# Side-chain replacements in a minibinder for an MmyB-like regulator

The target was the MmyB-like transcription regulator ligand binding domain-containing protein from Bacillota.

Target sequence: MDNSKQRYKEFGDFLKTRRAKILPSQVGLPEGTRRRTPGLKREEVASLSGISLTWYTWIEQGRPLQVSTQVLESLSRTLMLDKQETIHLYTLAEQAPPTSIPSHHESVNPMLQHLLESLEFSPAIIMDACFNVIAWNKAASKLSLDYSKIDIYKRNMLRIMFTNEELKKTFTDWSSVAQGMVARFRTVYSKFIDDPWIKEFVNELKCESNEFDSWWSMHDVKMEDNRFKLIIHPVLGKLEFEETSLLVADNTSLIMNVFTPQAGTDTKEKIIQFLKI

Starting binder: GAEERMKELRKKHNASIAYWPEDRILLAVFHDPRGNDLYLIVSIDPETGLPIVKPYDEDGHELPEQRDYILRKYRPLVEDLIELYQLFIAEQ

The two are predicted to dock like this:
Amino acid sequence: MDNSKQRYKEFGDFLKTRRAKILPSQVGLPEGTRRRTPGLKREEVASLSGISLTWYTWIEQGRPLQVSTQVLESLSRTLMLDKQETIHLYTLAEQAPPTSIPSHHESVNPMLQHLLESLEFSPAIIMDACFNVIAWNKAASKLSLDYSKIDIYKRNMLRIMFTNEELKKTFTDWSSVAQGMVARFRTVYSKFIDDPWIKEFVNELKCESNEFDSWWSMHDVKMEDNRFKLIIHPVLGKLEFEETSLLVADNTSLIMNVFTPQAGTDTKEKIIQFLKI
Amino acid sequence: GAEERMKELRKKHNASIAYWPEDRILLAVFHDPRGNDLYLIVSIDPETGLPIVKPYDEDGHELPEQRDYILRKYRPLVEDLIELYQLFIAEQ
């Protein structure tokens, strides 16, 4: 059995269930005195979405009809889909969901902050898709950088890596690490190239760092990410970590980076004594 | 057969092509030069009993005023689709 047939059926069924849940008053239509169904009619969805009733009917029936991004956008608006429902609809259509650049005012939910804080000996941070630092734990603050002392509009890991001299000193291989970050950020830049914020950010950083300006101009895109990080702490000396990157399930624009003391080294013991837990 | 010919035509024209036997509809989707999806639907004309090809935009609205232009512009695809449709009908 072709998996595409099942996907088309699920796409149509999803639309049908959501159409049944939308009250006419929610989309500016009269309730009517003799309406027999609680949701919107197929012709109402088609009209509000600007697509033909024939197309909408075939889509809802699960016919193998490829739909355009514009049709997906129209259906998402008409059916008042929330963020997760919109992602689901685009996934069933095998299209990339719409992307947005998170605001600087985004915060993590309290349970995720609690998880960060439970990692007593592993520095951990949460960043958005544009490398803005959203949250961190005590270990990160004490072993690397106290992010609370950085202005929120400057609290971006790429900017910090190129402009914070104390952080630079902790890397024996800063040039390699920073170039890897530039390469990863270039992928992000390409996704949001039409957003004026990201263009302004890059221009600002080019003015703030000659190294960033130089490496950005080279257009390097291929860097293998080394999962083992070595830093030189001013008190503890050599600290060796294993980096793990995790997507946040309820907000996949957020990435959690955890730096676990490398097994087989004295890093954990040093951290325990330093933090006096 | 018709299925094998359909696979050849998908490659030849860089188009998505499907046949819906219950409705006796052949559908082809491809991009115009501007990147918009253009749909060609082949079905039986109820007045003549012969295959007819109708273009639709990506929102599913028929394009009757542009039909002659579109069918002429994409004539190799249109002719192949009519032939393919007749193969599917004959196998049914």

Every structure and binding effect described here was predicted by computation, not measured.

1. With D37L in the binder, predicted binding came out far stronger than for the starting design, the first reference. On the binder's third strand, D37 had only grazed target S68, whereas leucine packed against it. Binder H61 also gained a hydrogen bond to the backbone of target G50. A carboxylate is costly to shield from water, so removing it may have mattered more than adding leucine's bulk. This candidate became the reference.

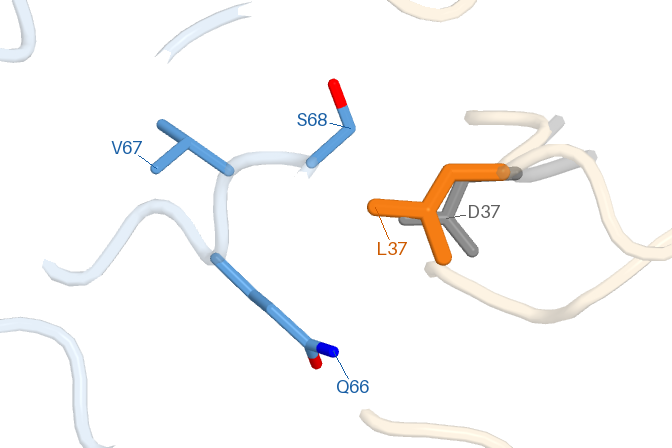
D37L beside target Q66, V67 and S68, with the old side chain in gray, the new one in orange and target residues in blue. Here and below, any dashes link polar atoms that lie close in one sampled model; a bond that most other predictions lack is treated as absent in the text.

2. The binder was next modified through E22W/Y39I, and its predicted affinity fell sharply. Its loop residue E22 had only brushed target R63, but Y39, on the third strand, had rested against target W55 and L65 and hydrogen-bonded to the backbone of Q66. The candidate could not be placed reliably on the target, so its contacts were unknown and neither replacement could be blamed alone. It was dropped.

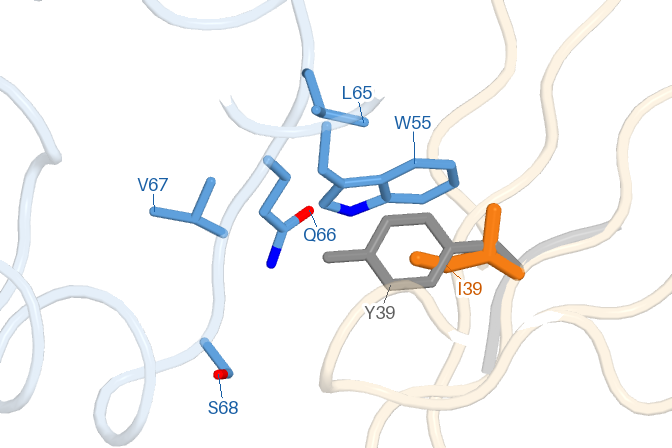
Y39I near target W55, L65, Q66, V67 and S68, with the candidate laid onto the earlier design's pose.

3. Under I41W, the computed affinity moved steeply downward. Binder I41, on the third strand, had fitted against target W55 and W58. No dependable bound arrangement emerged for the candidate, perhaps because a bulky indole could not fit where isoleucine met those two rings. I41 was retained.

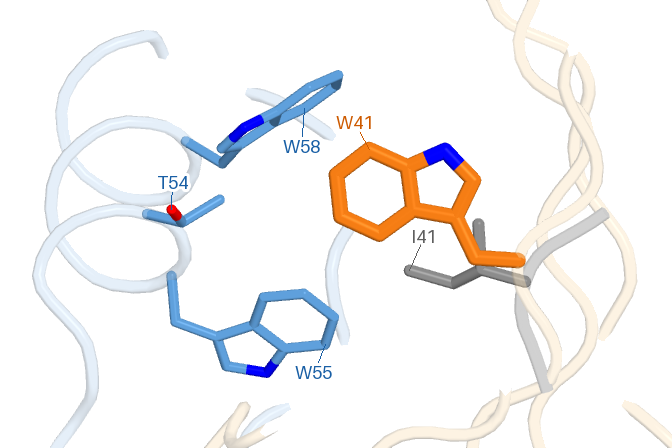
I41W beside target T54, W55 and W58.

4. What E22H/L37I did to predicted binding was reduce it greatly. Binder H22 lost the glutamate's faint contact with target R63, while I37 still lay against target S68. Elsewhere, binder E58 shifted from target S68 to Q70, binder S16 gained a hydrogen bond to target Q66, and binder L27 met target L65. These changes did not explain so large a loss, and neither replacement was kept.

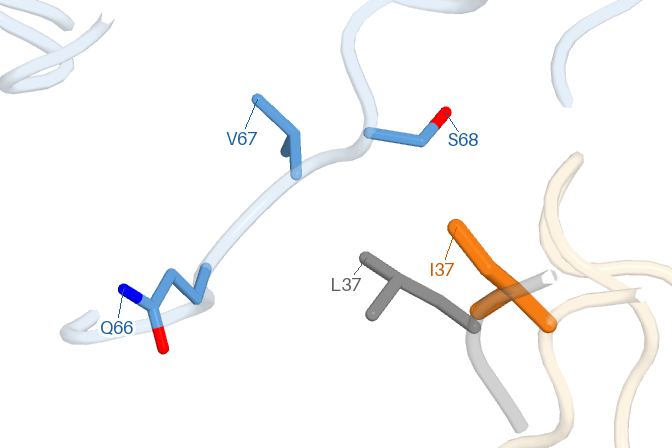
L37I alongside target Q66, V67 and S68.

5. With D59F, modelled binding came out stronger than for the reference. In a binder loop, D59 had hydrogen-bonded to target Q70. Phenylalanine gave up that bond and packed against target G50, I51, Q70 and V71, while the backbone-to-backbone hydrogen bond with target S52 survived. Binder E58 also gained contact with target Q70. The ring probably suited this largely nonpolar patch better than a charged group had, and the candidate became the reference.

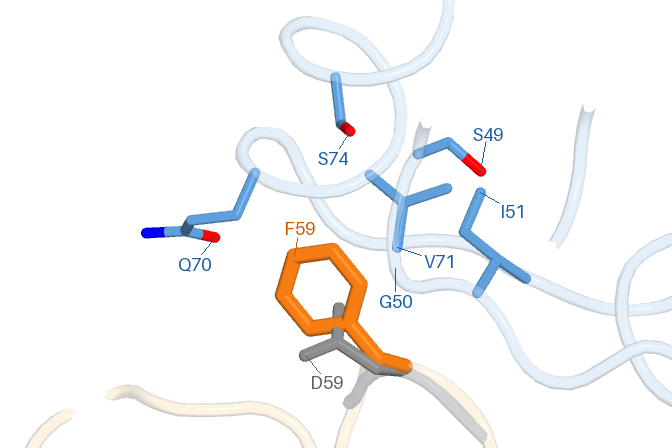
D59F among target S49, G50, I51, Q70, V71 and S74.

6. The same loop was altered through F59Y, and the expected affinity held steady. Tyrosine kept the backbone bond to target S52 and the packing against G50, I51 and V71, though not Q70. Either aromatic ring seemed able to cover the patch, with no evident benefit from the hydroxyl. F59 stayed.

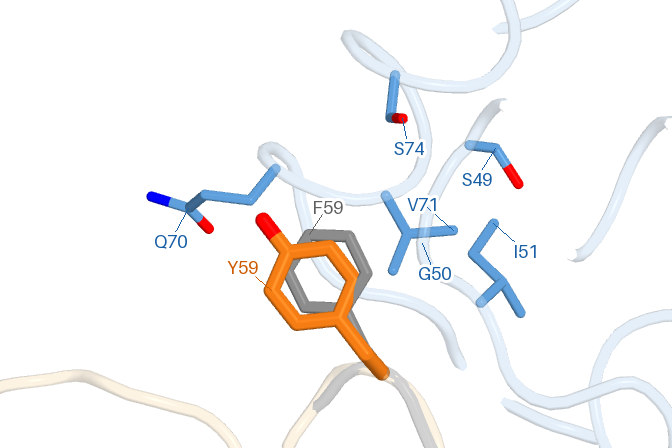
F59Y among target S49, G50, I51, Q70, V71 and S74.

7. Under Y39G, the predicted affinity moved downward. Lacking a side chain, glycine lost both the tyrosine's packing against target W55 and L65 and its hydrogen bond to the Q66 backbone. Binder L27 picked up contact with target W55, which apparently did not compensate. Glycine also tends to destabilize strands, a possible further cost. The reference was unchanged.

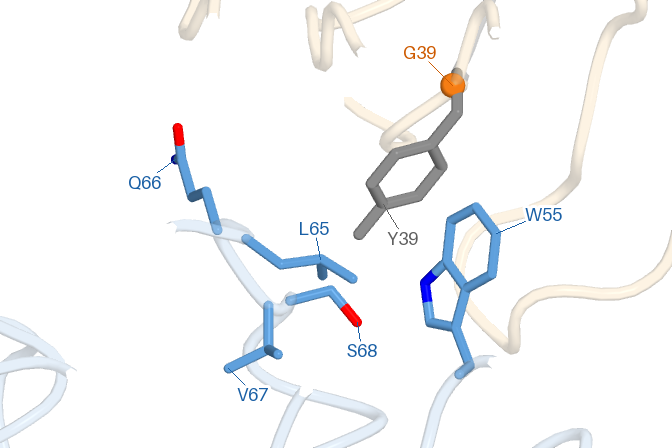
Y39G facing target W55, L65, Q66, V67 and S68.

8. What D23E did to computed binding was essentially nothing. Both acids formed a salt bridge from this binder loop to target R63, suggesting that the pairing could accommodate a longer side chain. Binder E22 gained its own salt bridge to the same arginine without a net benefit, so D23 remained.

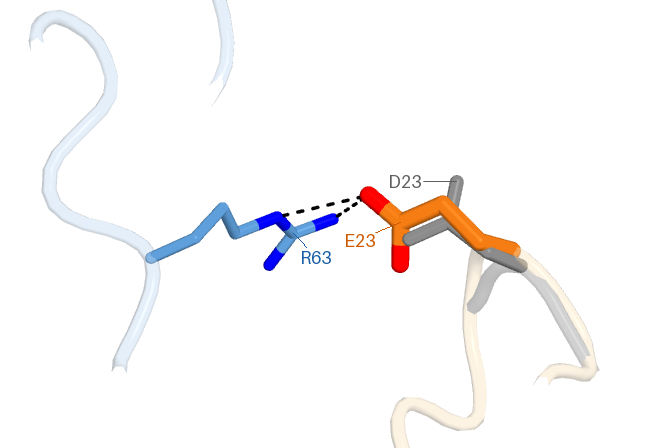
D23E next to target R63.

9. With Y39I alone, predicted binding came out weaker than for the reference. Isoleucine still touched target W55 but lost L65 and the hydrogen bond to the Q66 backbone, and binder L37 lost a contact with target V67. Since isoleucine generally suits strands, the missing interactions, with nothing to replace them, were the likelier cause. The candidate was set aside.

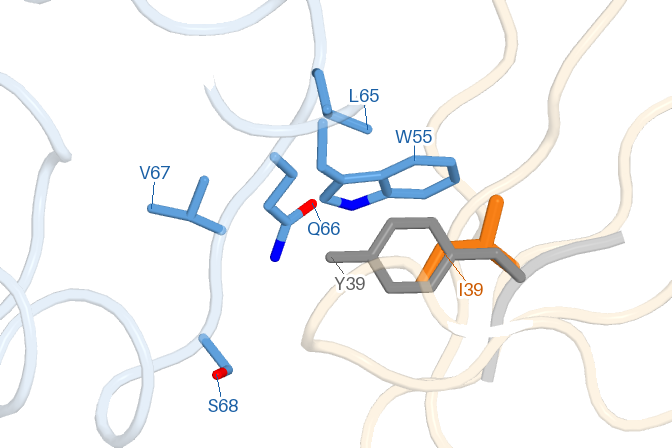
Y39I facing target W55, L65, Q66, V67 and S68.

10. When the binder was modified through L37V, its modelled affinity held steady. Leucine had lain against target V67 and S68, while the shorter valine reached only S68. The V67 contact therefore seemed to contribute little. The reference kept L37.

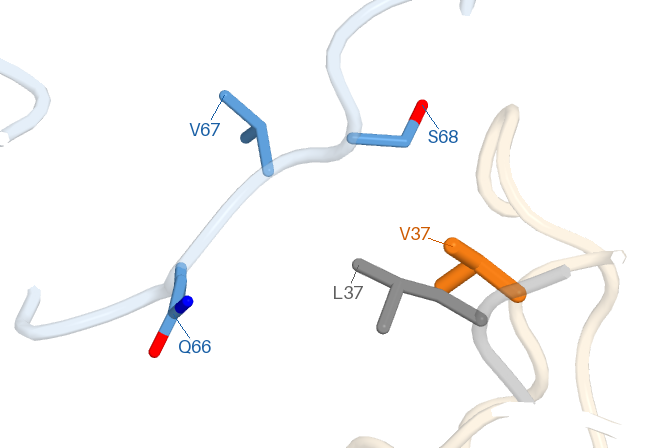
L37V beside target Q66, V67 and S68.

11. Under V29Q/Y39A, the predicted affinity moved upward. On the binder's second strand, V29 had scarcely reached target Q66, but glutamine packed against it and hydrogen-bonded to its backbone. Binder A39 kept contact with target W55 while giving up L65 and the tyrosine's bond to Q66, and binder L37 lost contact with target V67. The hydrogen bond had in effect passed from one strand to another, with alanine possibly making room for glutamine. Neither replacement was tested alone, so the gain belonged to the pair, and both entered the reference.

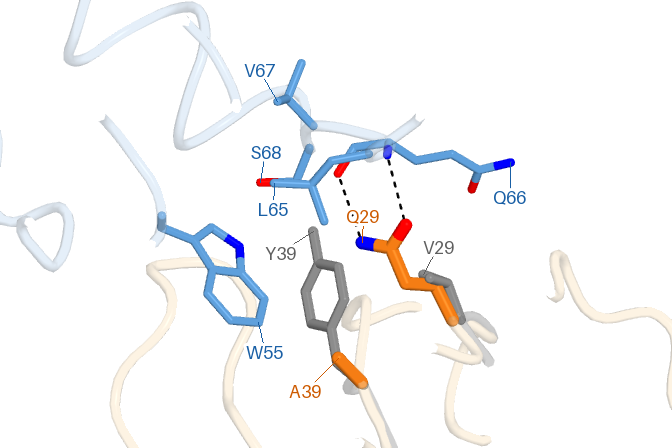
V29Q/Y39A opposite target W55, L65, Q66, V67 and S68.

12. What A18F/G60K did to expected binding was reduce it severely. On the binder's first strand, A18 had only skimmed target P64, whereas phenylalanine met target Y8, P64 and L65. In the loop, binder K60 kept glycine's backbone bond to target S52, packed against W55, and added hydrogen bonds to W55 and the Q66 backbone. Binder S16 and W20 gained contacts too. However, binder E58 lost target S68 and binder F59 lost target I51. A disturbed loop may have outweighed the additions, although the two replacements' effects could not be separated. Both were discarded.

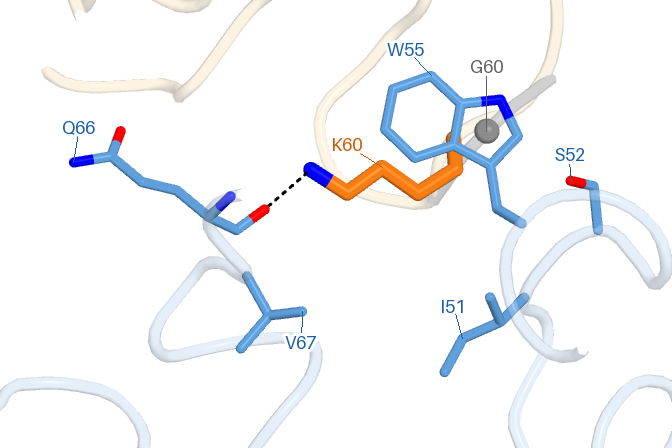
G60K near target I51, S52, W55, Q66 and V67.

13. With L37S, computed binding came out about equal to the reference. Leucine had packed against target Q66 and S68, while serine made only glancing contact with S68. That a small polar residue served as well supported the idea that the earlier gain here came mainly from removing aspartate. L37 was kept.

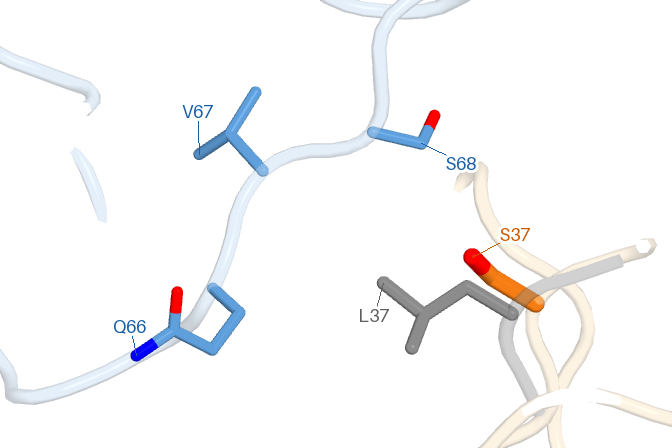
L37S beside target Q66, V67 and S68.

14. The binder was then changed through G60A, and its predicted affinity fell steeply. Alanine touched target W55, as did binder L27, but the backbone hydrogen bond from position 60 to target S52 disappeared, and binder F59 again lost target I51. Glycine can adopt backbone angles that other residues resist, so even a methyl group may have reshaped the loop and unsettled the neighboring ring. G60 stayed.

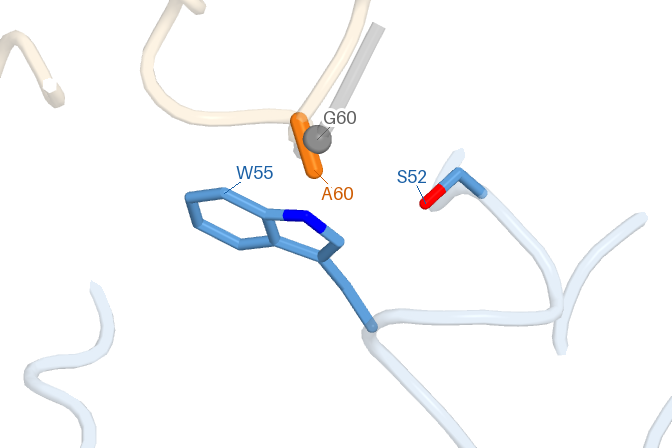
G60A near target S52 and W55.

15. Under E58Q, the modelled affinity did not move appreciably. Glutamine preserved this binder loop residue's packing against target S68 and Q70 and added a hydrogen bond to S68. Neither the charge nor the extra bond appeared to matter much, and the reference stood.

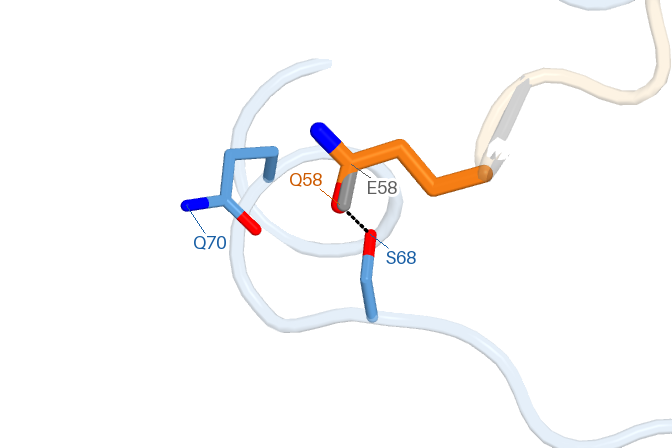
E58Q alongside target S68 and Q70.

The best design overall was candidate 11, which carried V29Q/L37 through from the series as part of its full set of replacements, V29Q/D37L/Y39A/D59F. It was predicted to bind far more strongly than the start, with a confidently modelled interface.

Final binder: GAEERMKELRKKHNASIAYWPEDRILLAQFHDPRGNLLALIVSIDPETGLPIVKPYDEFGHELPEQRDYILRKYRPLVEDLIELYQLFIAEQ

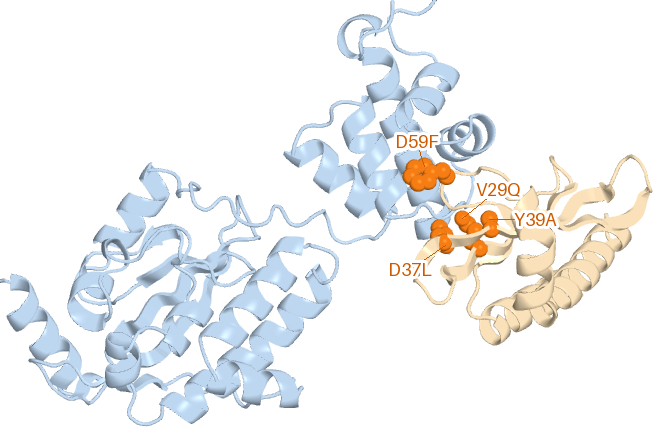
The whole final complex, with the target in pale blue, the binder in pale orange and the side chains that differ from the start as orange spheres.

Against this target, the predictions favored a binder whose strands covered target W55 and W58 with nonpolar side chains, here W20, I25, A39, I41 and Y56. Either acid at binder position 23 paired with target R63. They also favored a hydrogen bond to the target's Q66 backbone, supplied by binder Y39 or, better, by Q29 together with A39. In the binder loop that bonded to target S52, they preferred an aromatic ring at 59, covering target G50, I51 and V71, followed by glycine at 60. Binder position 37 did well with uncharged leucine, valine or serine, and 58 accepted glutamate or glutamine.

The predictions disfavored aspartate at binder positions 37 and 59, tryptophan at 41, replacing G60, and removing Y39 without another partner for the target's Q66 backbone. Added contacts alone were a poor guide to predicted affinity, especially when they came at the expense of the fit around binder F59.